Nanobody edits against ribosome-binding factor A

The target is ribosome-binding factor A from Methylobacterium: MVDTEITPALKDAIETVIRQELGRFGIAQVEAIGTEDHDGDPVIRVLVHYSHADAEPDPKVASETITKLNDRLFELKEPRFAYISHDVPEVVRRRRGRP

The starting binder is a 125-residue nanobody, numbered sequentially rather than by an antibody scheme: QVQLVESGGGSVQAGGSLRLSCAASGTTLSRYAMGWFRQAPGKEREGVAALREAFGKTYYADSVKGRFTVSLDNAKNTVYLQMNSLKPEDTALYYCAAGYGHGRSALTADGMNYWGQGTQVTVSA

The predicted pose of the binder on its target:
């Protein structure tokens, strides 16, 4: 049910918006999955994987991106709302005297 | 460009009823999750009722279930909150909001993009 509800055209449209609005922060990958929230309501989860640990956009840019994405989905007659999760790589510091 | 304007607030005795209205301009309300929020003095704003027209879904805070009803009139581009069996603890400034919240996140402020200025509801014992 869930993953089969997102067409390649819809995935392309989502990725286009994400790369337009967030691309300057260095994007490694964009995933878009149809799923359900805790109440069983259909949603689209967009996961943005960044290339660098300190690249995540500030809250204002993140909020504006959500708005632009959902406006685009409305233009495409998509009734689900999308929300965005931002995934940045972890930085692991090496300790003195350890391997 | 999107504007939300609440009306219908006022003073009423406990046990009474009021209907709040939220008229929108600059957009079509059915494209959003719509919500009613309230803030009593000294308390945080809380979600009261929410509606997602596209899926025919409504959500209510436990404190108002069975007493309040949210609805949308597409022809008037207006969302309503029918409040029955009012109690003094319902006294608050009531806000209309619209946004991209989903499920119960439509009852949280984080899920809303546009806000009205609020209309006061006062319920006396």
């Amino acid at each position: 049910m869930v993953d089969t509800e997102i067409t390649p055209a819809l995935k392309d449209a989502i990725e286009t918006v994400i790369r337009q609005e967030l691309g300057r922060f260095g994007i490694a990958q964009v995933e878009a999955i149809g799923t359900e929230d805790h109440d069983g309501d259909p949603v689209i989860r967009v996961l943005v994987h960044y290339s660098h640990a300190d690249a995540e956009p500030d809250p204002k840019v993140a909020s504006e991106t959500i708005t632009k994405l959902n406006d685009r989905l409305f233009e495409l007659k998509e009734p689900r709302f999308a929300y965005i999760s931002h995934d940045v790589p972890e930085v692991v510091r090496r300790r003195r005297g350890r391997p | 460009q999107v504007q939300l304007v609440e009306s219908g607030g006022g003073s009423v005795q406990a046990g009474g009823s009021l209907r709040l209205s939220c008229a929108a301009s600059g957009t079509t309300l059915s494209r959003y999750a719509m919500g009613w929020f309230r803030q009593a003095p000294g308390k945080e704003r809380e979600g009261v009722a929410a509606l997602r027209e596209a899926f025919g879904k409504t959500y209510y805070a436990d404190s108002v279930k069975g007493r309040f009803t949210v609805s949308l009139d597409n022809a008037k581009n207006t969302v309503y909150l029918q409040m029955n069996s009012l109690k003094p603890e319902d006294t608050a400034l009531y806000y209309c909001a619209a946004g991209y919240g989903h499920g119960r996140s439509a009852l949280t402020a984080d899920g809303m993009n546009y806000w009205g200025q609020g209309t006061q509801v006062t319920v006396s014992a």

The target's site combines an acidic stretch from Asp37 to Asp41, the neighboring Pro42, a helix face bearing Thr67, Asn70, Asp71 and Phe74, and a loop from Pro79 to Phe81. All structures and binding changes here are computed, and none is confirmed by measurement. Each candidate is made from, and compared with, the best design so far, called the working design.

The binder bearing Y32L is predicted to stick to the target less well than the starting design. Tyr32 in CDR1 only grazes the target's Phe81, and the leucine variant has no reliable pose, so contacts do not explain the loss.

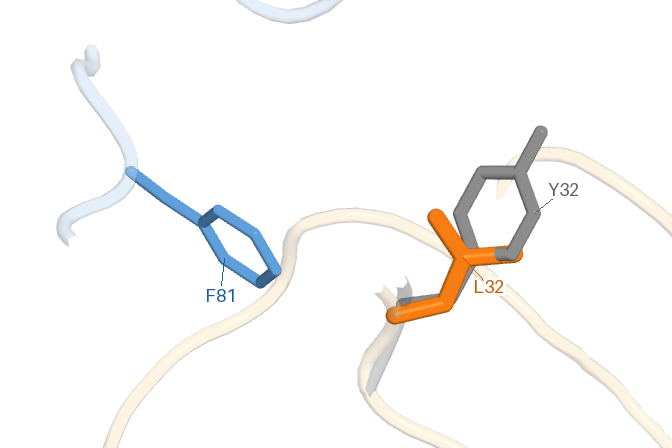
Y32L overlaid on the earlier pose near Phe81, with the old side chain gray, the new one orange and target residues blue. In every panel, a dashed line is a polar contact in that particular model; the text follows the consensus of the predictions, so the two can differ.

The R31W and Y100I candidate's modelled grip is looser than before. Arg31 in CDR1 rests on the target's Phe74, while Tyr100 in CDR3 lies against its Asn70 and Phe81 and hydrogen-bonds to Asp71. Isoleucine cannot make that bond, but with no dependable pose, neither edit can be singled out.

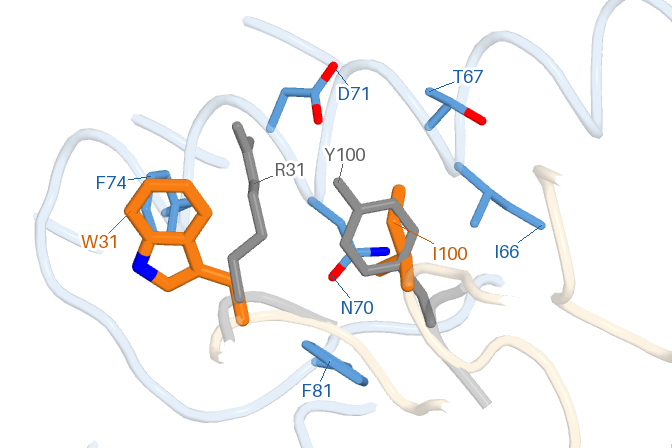
R31W and Y100I overlaid on the earlier pose, with target Asn70, Asp71, Phe74 and Phe81.

Carrying Y114V, the nanobody is predicted to be a weaker binder. Tyr114 in CDR3 has no lasting target contact, and the variant's placement is uncertain. The ring may support the loop itself.

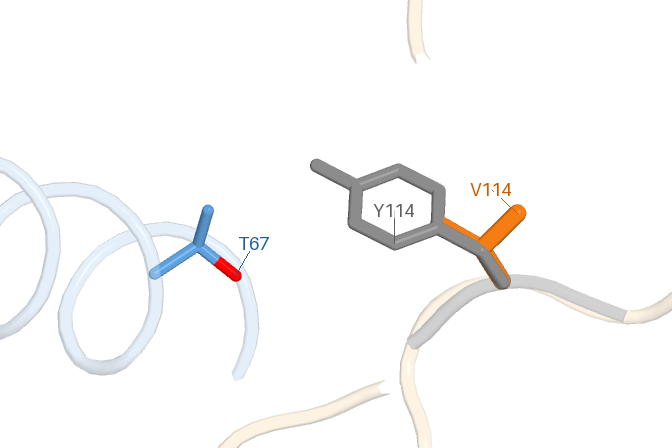
Y114V overlaid on the earlier pose, with target Thr67.

As a result of R52Y, predicted affinity falls. Arg52 in CDR2 hydrogen-bonds to the backbone of the target's Pro79 and lies against Phe81. The variant does not dock convincingly, perhaps because a rigid ring cannot reproduce arginine's reach and bonding geometry.

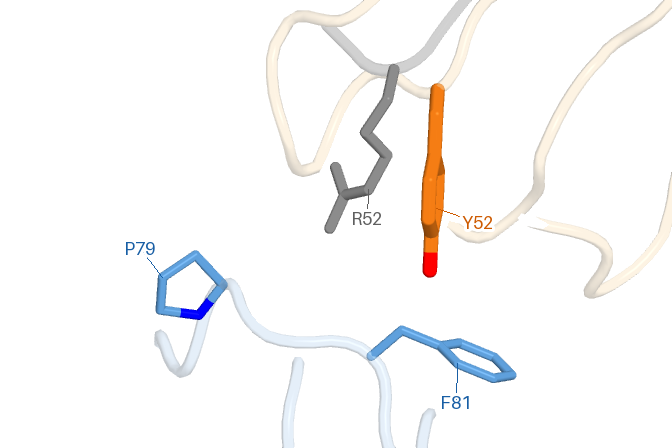
R52Y beside target Pro79 and Phe81.

With R31T, F55I and Y59P in place, the target is expected to be engaged less well, and no clear pose emerges. Besides Arg31, this replaces CDR2's Phe55, which covers the target's Pro42, Pro79 and Arg80, and Tyr59, which touches its Asp39 and hydrogen-bonds to Asp41. Any of these changes could be responsible.

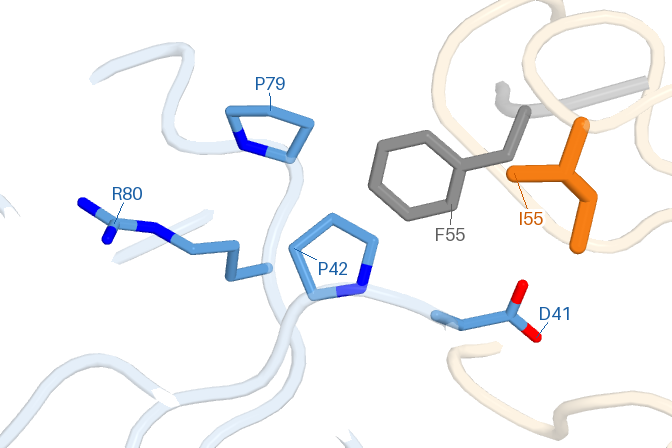
F55I with target Asp41, Pro42, Pro79 and Arg80.

The candidate with F55W, Y100R and Y114F is predicted to bind more loosely. It enlarges the ring over the target's prolines, puts a charge against its Phe81 and removes a hydroxyl that has no steady target contact. Without a trustworthy pose, these effects cannot be separated.

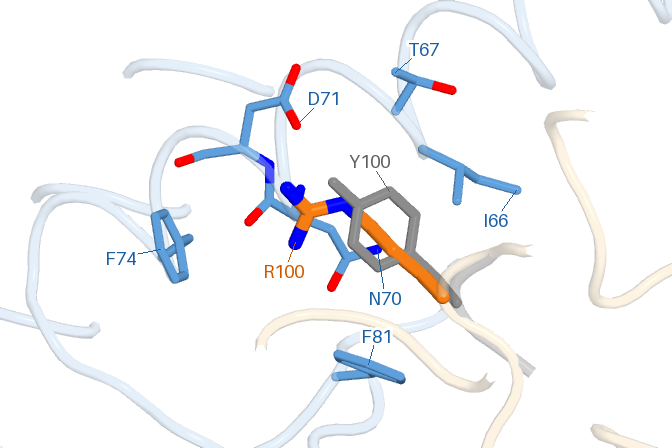
Y100R overlaid on the earlier pose, with target Asn70, Asp71 and Phe81.

The binder bearing L29I and Y59K is predicted to stick far better, and it becomes the working design. Position 29 in CDR1 makes no steady target contact with either side chain. Lys59 trades tyrosine's hydrogen bond to the target's Asp41 for a salt bridge with Asp39, a plausible benefit on this acidic surface, though it is not tested alone.

CDR3 adjusts too. Ala106 gains a backbone hydrogen bond to the target's Asp39, while His102 lets go of Asp37 and Tyr83, and Gly103 loses its backbone bond to Asp41.

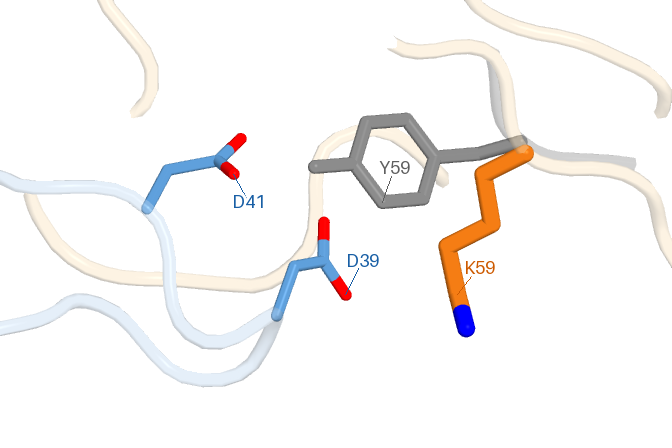
Y59K beside target Asp39 and Asp41.

The K59P and S105M candidate's computed grip is far looser, and its pose is unresolved. Lys59 and CDR3's Ser105 both bond to the target's Asp39. Proline and methionine side chains offer a carboxylate neither charge nor a hydrogen bond, which probably matters.

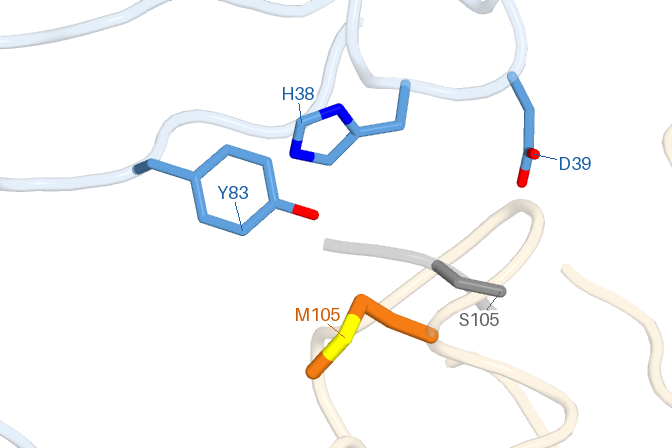
S105M with target His38, Asp39 and Tyr83.

Carrying F55Y and G103P, the nanobody is expected to be a much weaker binder, with no settled pose. Gly103 in CDR3 makes a backbone-to-backbone hydrogen bond with the target's His38. Proline lacks an amide hydrogen and restricts the loop, although the hydroxyl added near the target's prolines at position 55 could also contribute.

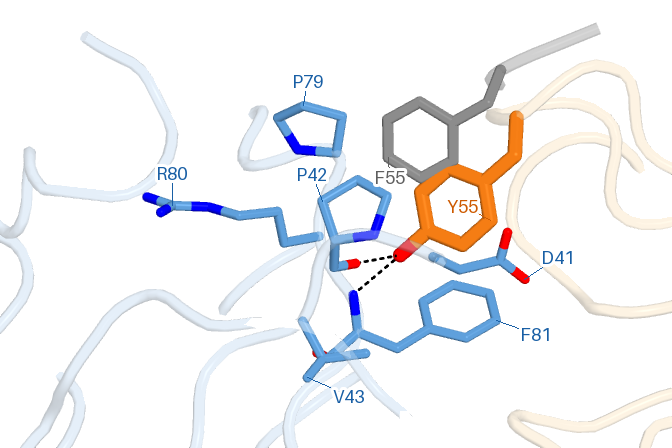
F55Y with target Pro42, Pro79, Arg80 and Phe81.

As a result of R52K, Y100N and N113S, much predicted affinity is lost. Arg52 holds the target's Pro79 backbone, Tyr100 spans its helix and Phe81, and CDR3's Asn113 hydrogen-bonds to its Thr67. The smaller replacements may fall short of these partners, but no credible pose shows which matters.

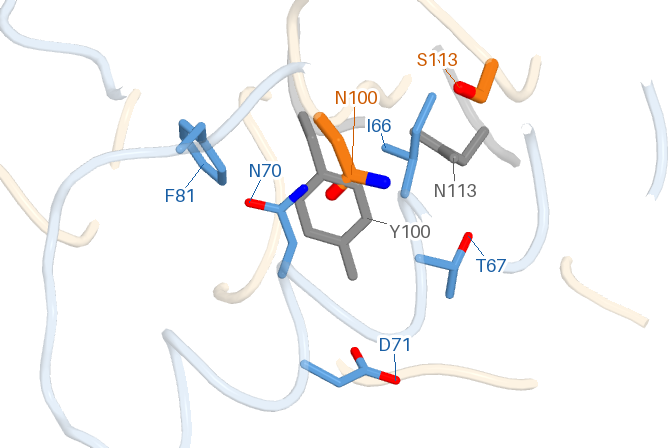
Y100N and N113S with target Thr67, Asn70, Asp71 and Phe81.

With K59Y and Y100F in place, the target is predicted to be engaged less well. Phe100 keeps the packing on the target's Thr67, Asn70 and Phe81 but lacks the hydroxyl for Asp71. Tyr59 gives up the Asp39 salt bridge and bonds to Asp41 again. The binder's His102 returns to Asp37, and Ala106 releases Asp39. The lysine's charge, the hydroxyl at position 100 or both seem to help.

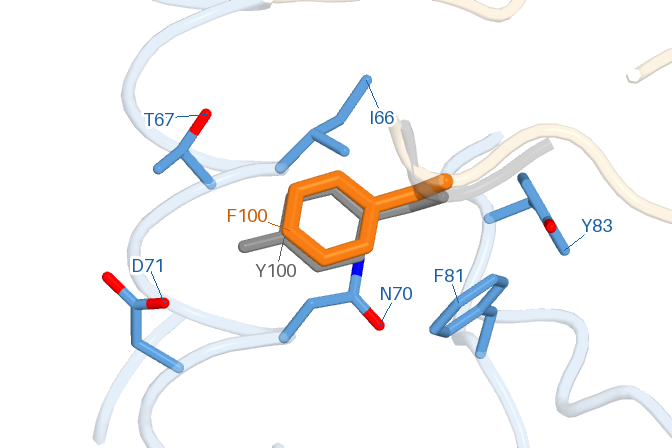
Y100F with target Thr67, Asn70, Asp71 and Phe81.

The K57D candidate is predicted to bind far more loosely. Lys57 in CDR2 forms a salt bridge with the target's Asp41. Aspartate would set like charges side by side, and repulsion is a likely reason that no convincing complex is found.

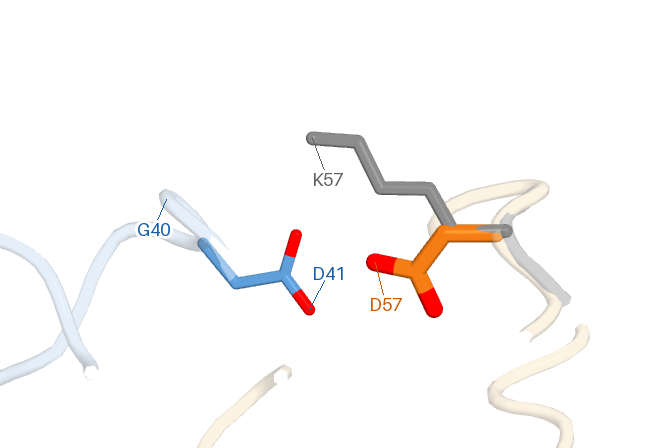
K57D overlaid on the earlier pose, with target Gly40 and Asp41.

The binder bearing F55V, G99M and G103L is expected to stick far less well, and it cannot be placed reliably. Valine offers the target's prolines less surface. CDR3's Gly99 brushes the target's Phe81 and Gly103 bonds to its His38, so added bulk at either could distort the loop.

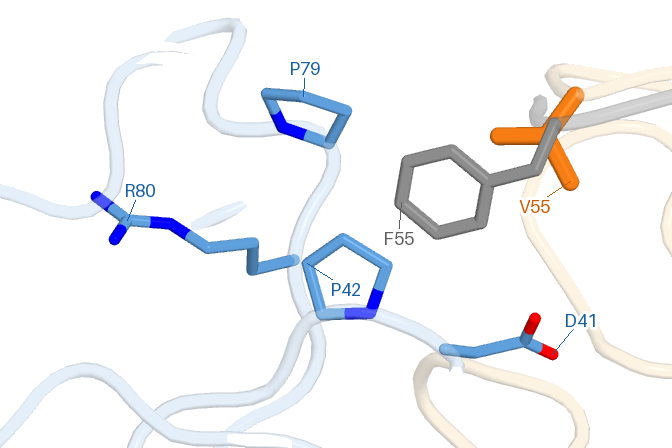
F55V overlaid on the earlier pose, with target Pro42, Pro79 and Arg80.

The G99K candidate's predicted grip is looser than before. Lys99 finds no steady partner, and the binder shifts. Its Tyr100 and His102 gain bonds to the target's backbone, but Arg52 leaves Phe81, Lys57 loses its salt bridge to Asp41, and Lys59 no longer rests on Asp39. Glycine's small size may let the binder seat properly.

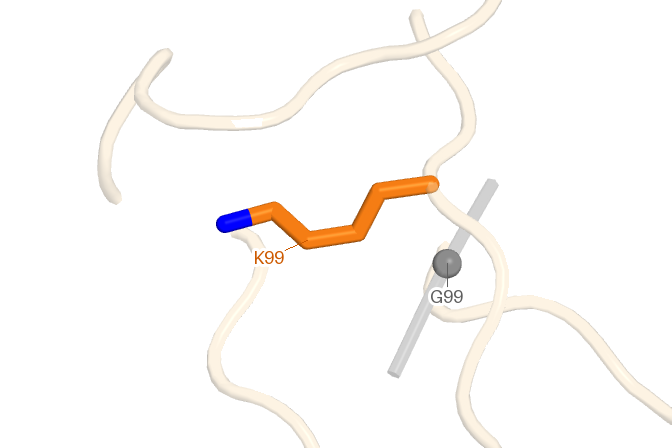
G99K, with no target residue close enough to be drawn.

Carrying K57T, the nanobody is predicted to be a stronger binder, and the edit joins the working design. Thr57 still touches the target's Asp41, with a hydrogen bond replacing the salt bridge, while Lys59 loses its salt bridge to Asp39. These contacts do not readily explain the gain. Taken with K57D, it suggests that position 57 needs no positive charge but suffers from a negative one.

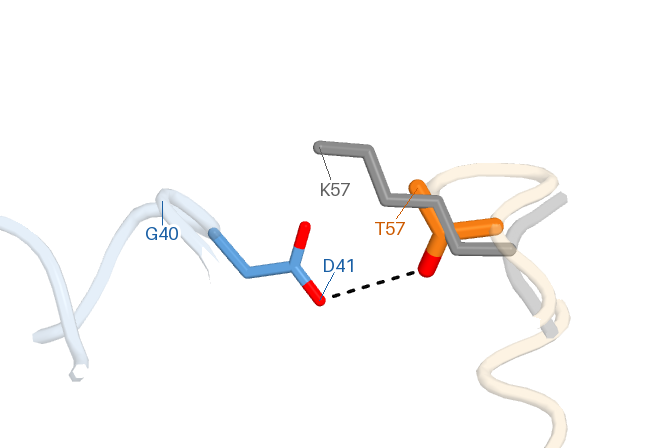
K57T beside target Gly40 and Asp41.

As a result of Y32L, F55L and N113D, predicted affinity rises, and all are carried forward. Leu55 keeps the target's Pro42 and Pro79 but drops Arg80. Leu32 still only skims Phe81, and Asp113 loses what had become a faint contact with Thr67.

Elsewhere, the binder's Ala54 meets the target's Pro79, Tyr100 reaches Ile66, and Lys59 forms a salt bridge with Asp41 as Thr57 lets go of it. A smaller side chain at 55 may allow closer seating, but no edit is isolated here. Y32L alone lowered predicted binding earlier, so either its effect depends on context or the others outweigh it.

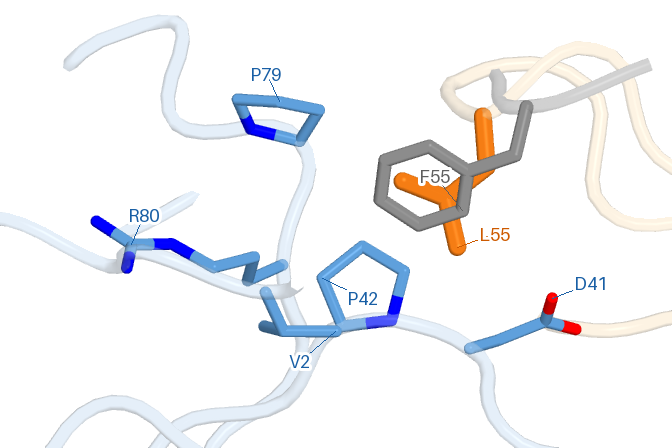
F55L with target Pro42, Pro79 and Arg80.

With R52N in place, the target is expected to be engaged far less well, and the pose becomes uncertain. Asparagine is probably too short to bond to the target's Pro79 backbone and cover Phe81. As with tyrosine, the loss points to a preference for arginine itself.

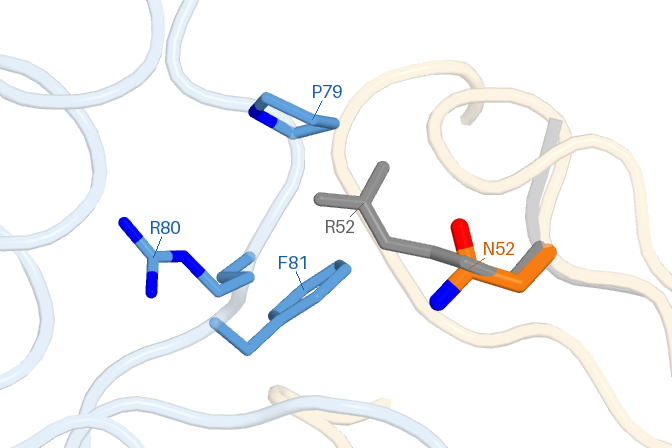
R52N with target Pro79, Arg80 and Phe81.

The candidate with G103R and S105K is predicted to bind far more loosely and has no well-defined pose. Positive charges might seem suited to the acidic stretch, but Gly103 and Ser105 already bond to the target's His38 and Asp39. Long side chains may crowd this close fit.

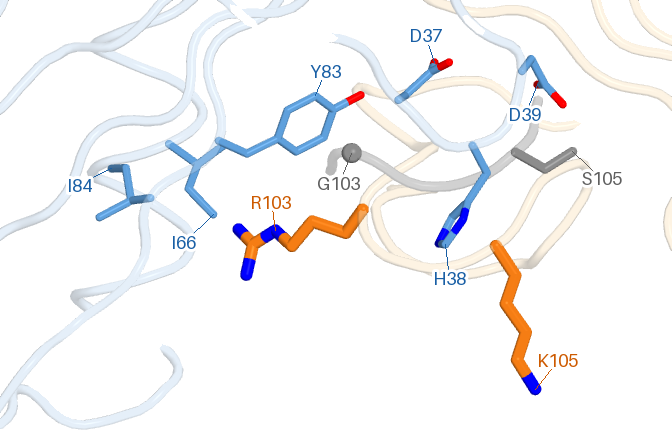
G103R and S105K with target Asp37, His38, Asp39 and Tyr83.

The best design overall carries L29I, Y32L, F55L, K57T, Y59K and N113D. It is predicted to bind far better than the start, with a confidently modelled interface: QVQLVESGGGSVQAGGSLRLSCAASGTTISRLAMGWFRQAPGKEREGVAALREALGTTKYADSVKGRFTVSLDNAKNTVYLQMNSLKPEDTALYYCAAGYGHGRSALTADGMDYWGQGTQVTVSA

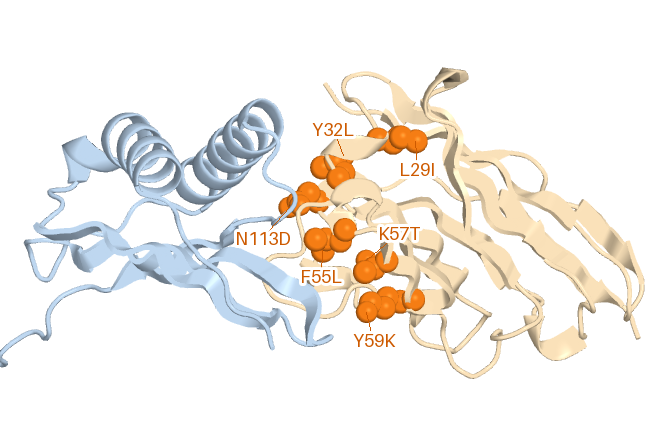
The final complex, with the target pale blue, the binder pale orange and side chains that differ from the start as orange spheres.

Against this target, the predictions favor keeping the binder's Arg52 on the Pro79 backbone and Phe81. They also favor Tyr100, whose ring covers the target's Ile66, Thr67, Asn70 and Phe81 while its hydroxyl bonds to Asp71. The binder's Arg31 adds a salt bridge to Asp71 and rests on Phe74, and the nonpolar Ala54 and Leu55 suit the proline patch.

At the target's acidic stretch, the favored binder has a positive Lys59, a neutral Thr57 and a compact CDR3, with Gly103, Ser105 and Ala106 hydrogen-bonding to His38 and Asp39. The predictions argue against a negative charge at 57, replacing Arg52, lysine at 99 and valine at 114. Bulk or proline at 103, long side chains at 105 and proline at 59 also look unfavorable, though these appear only alongside other edits.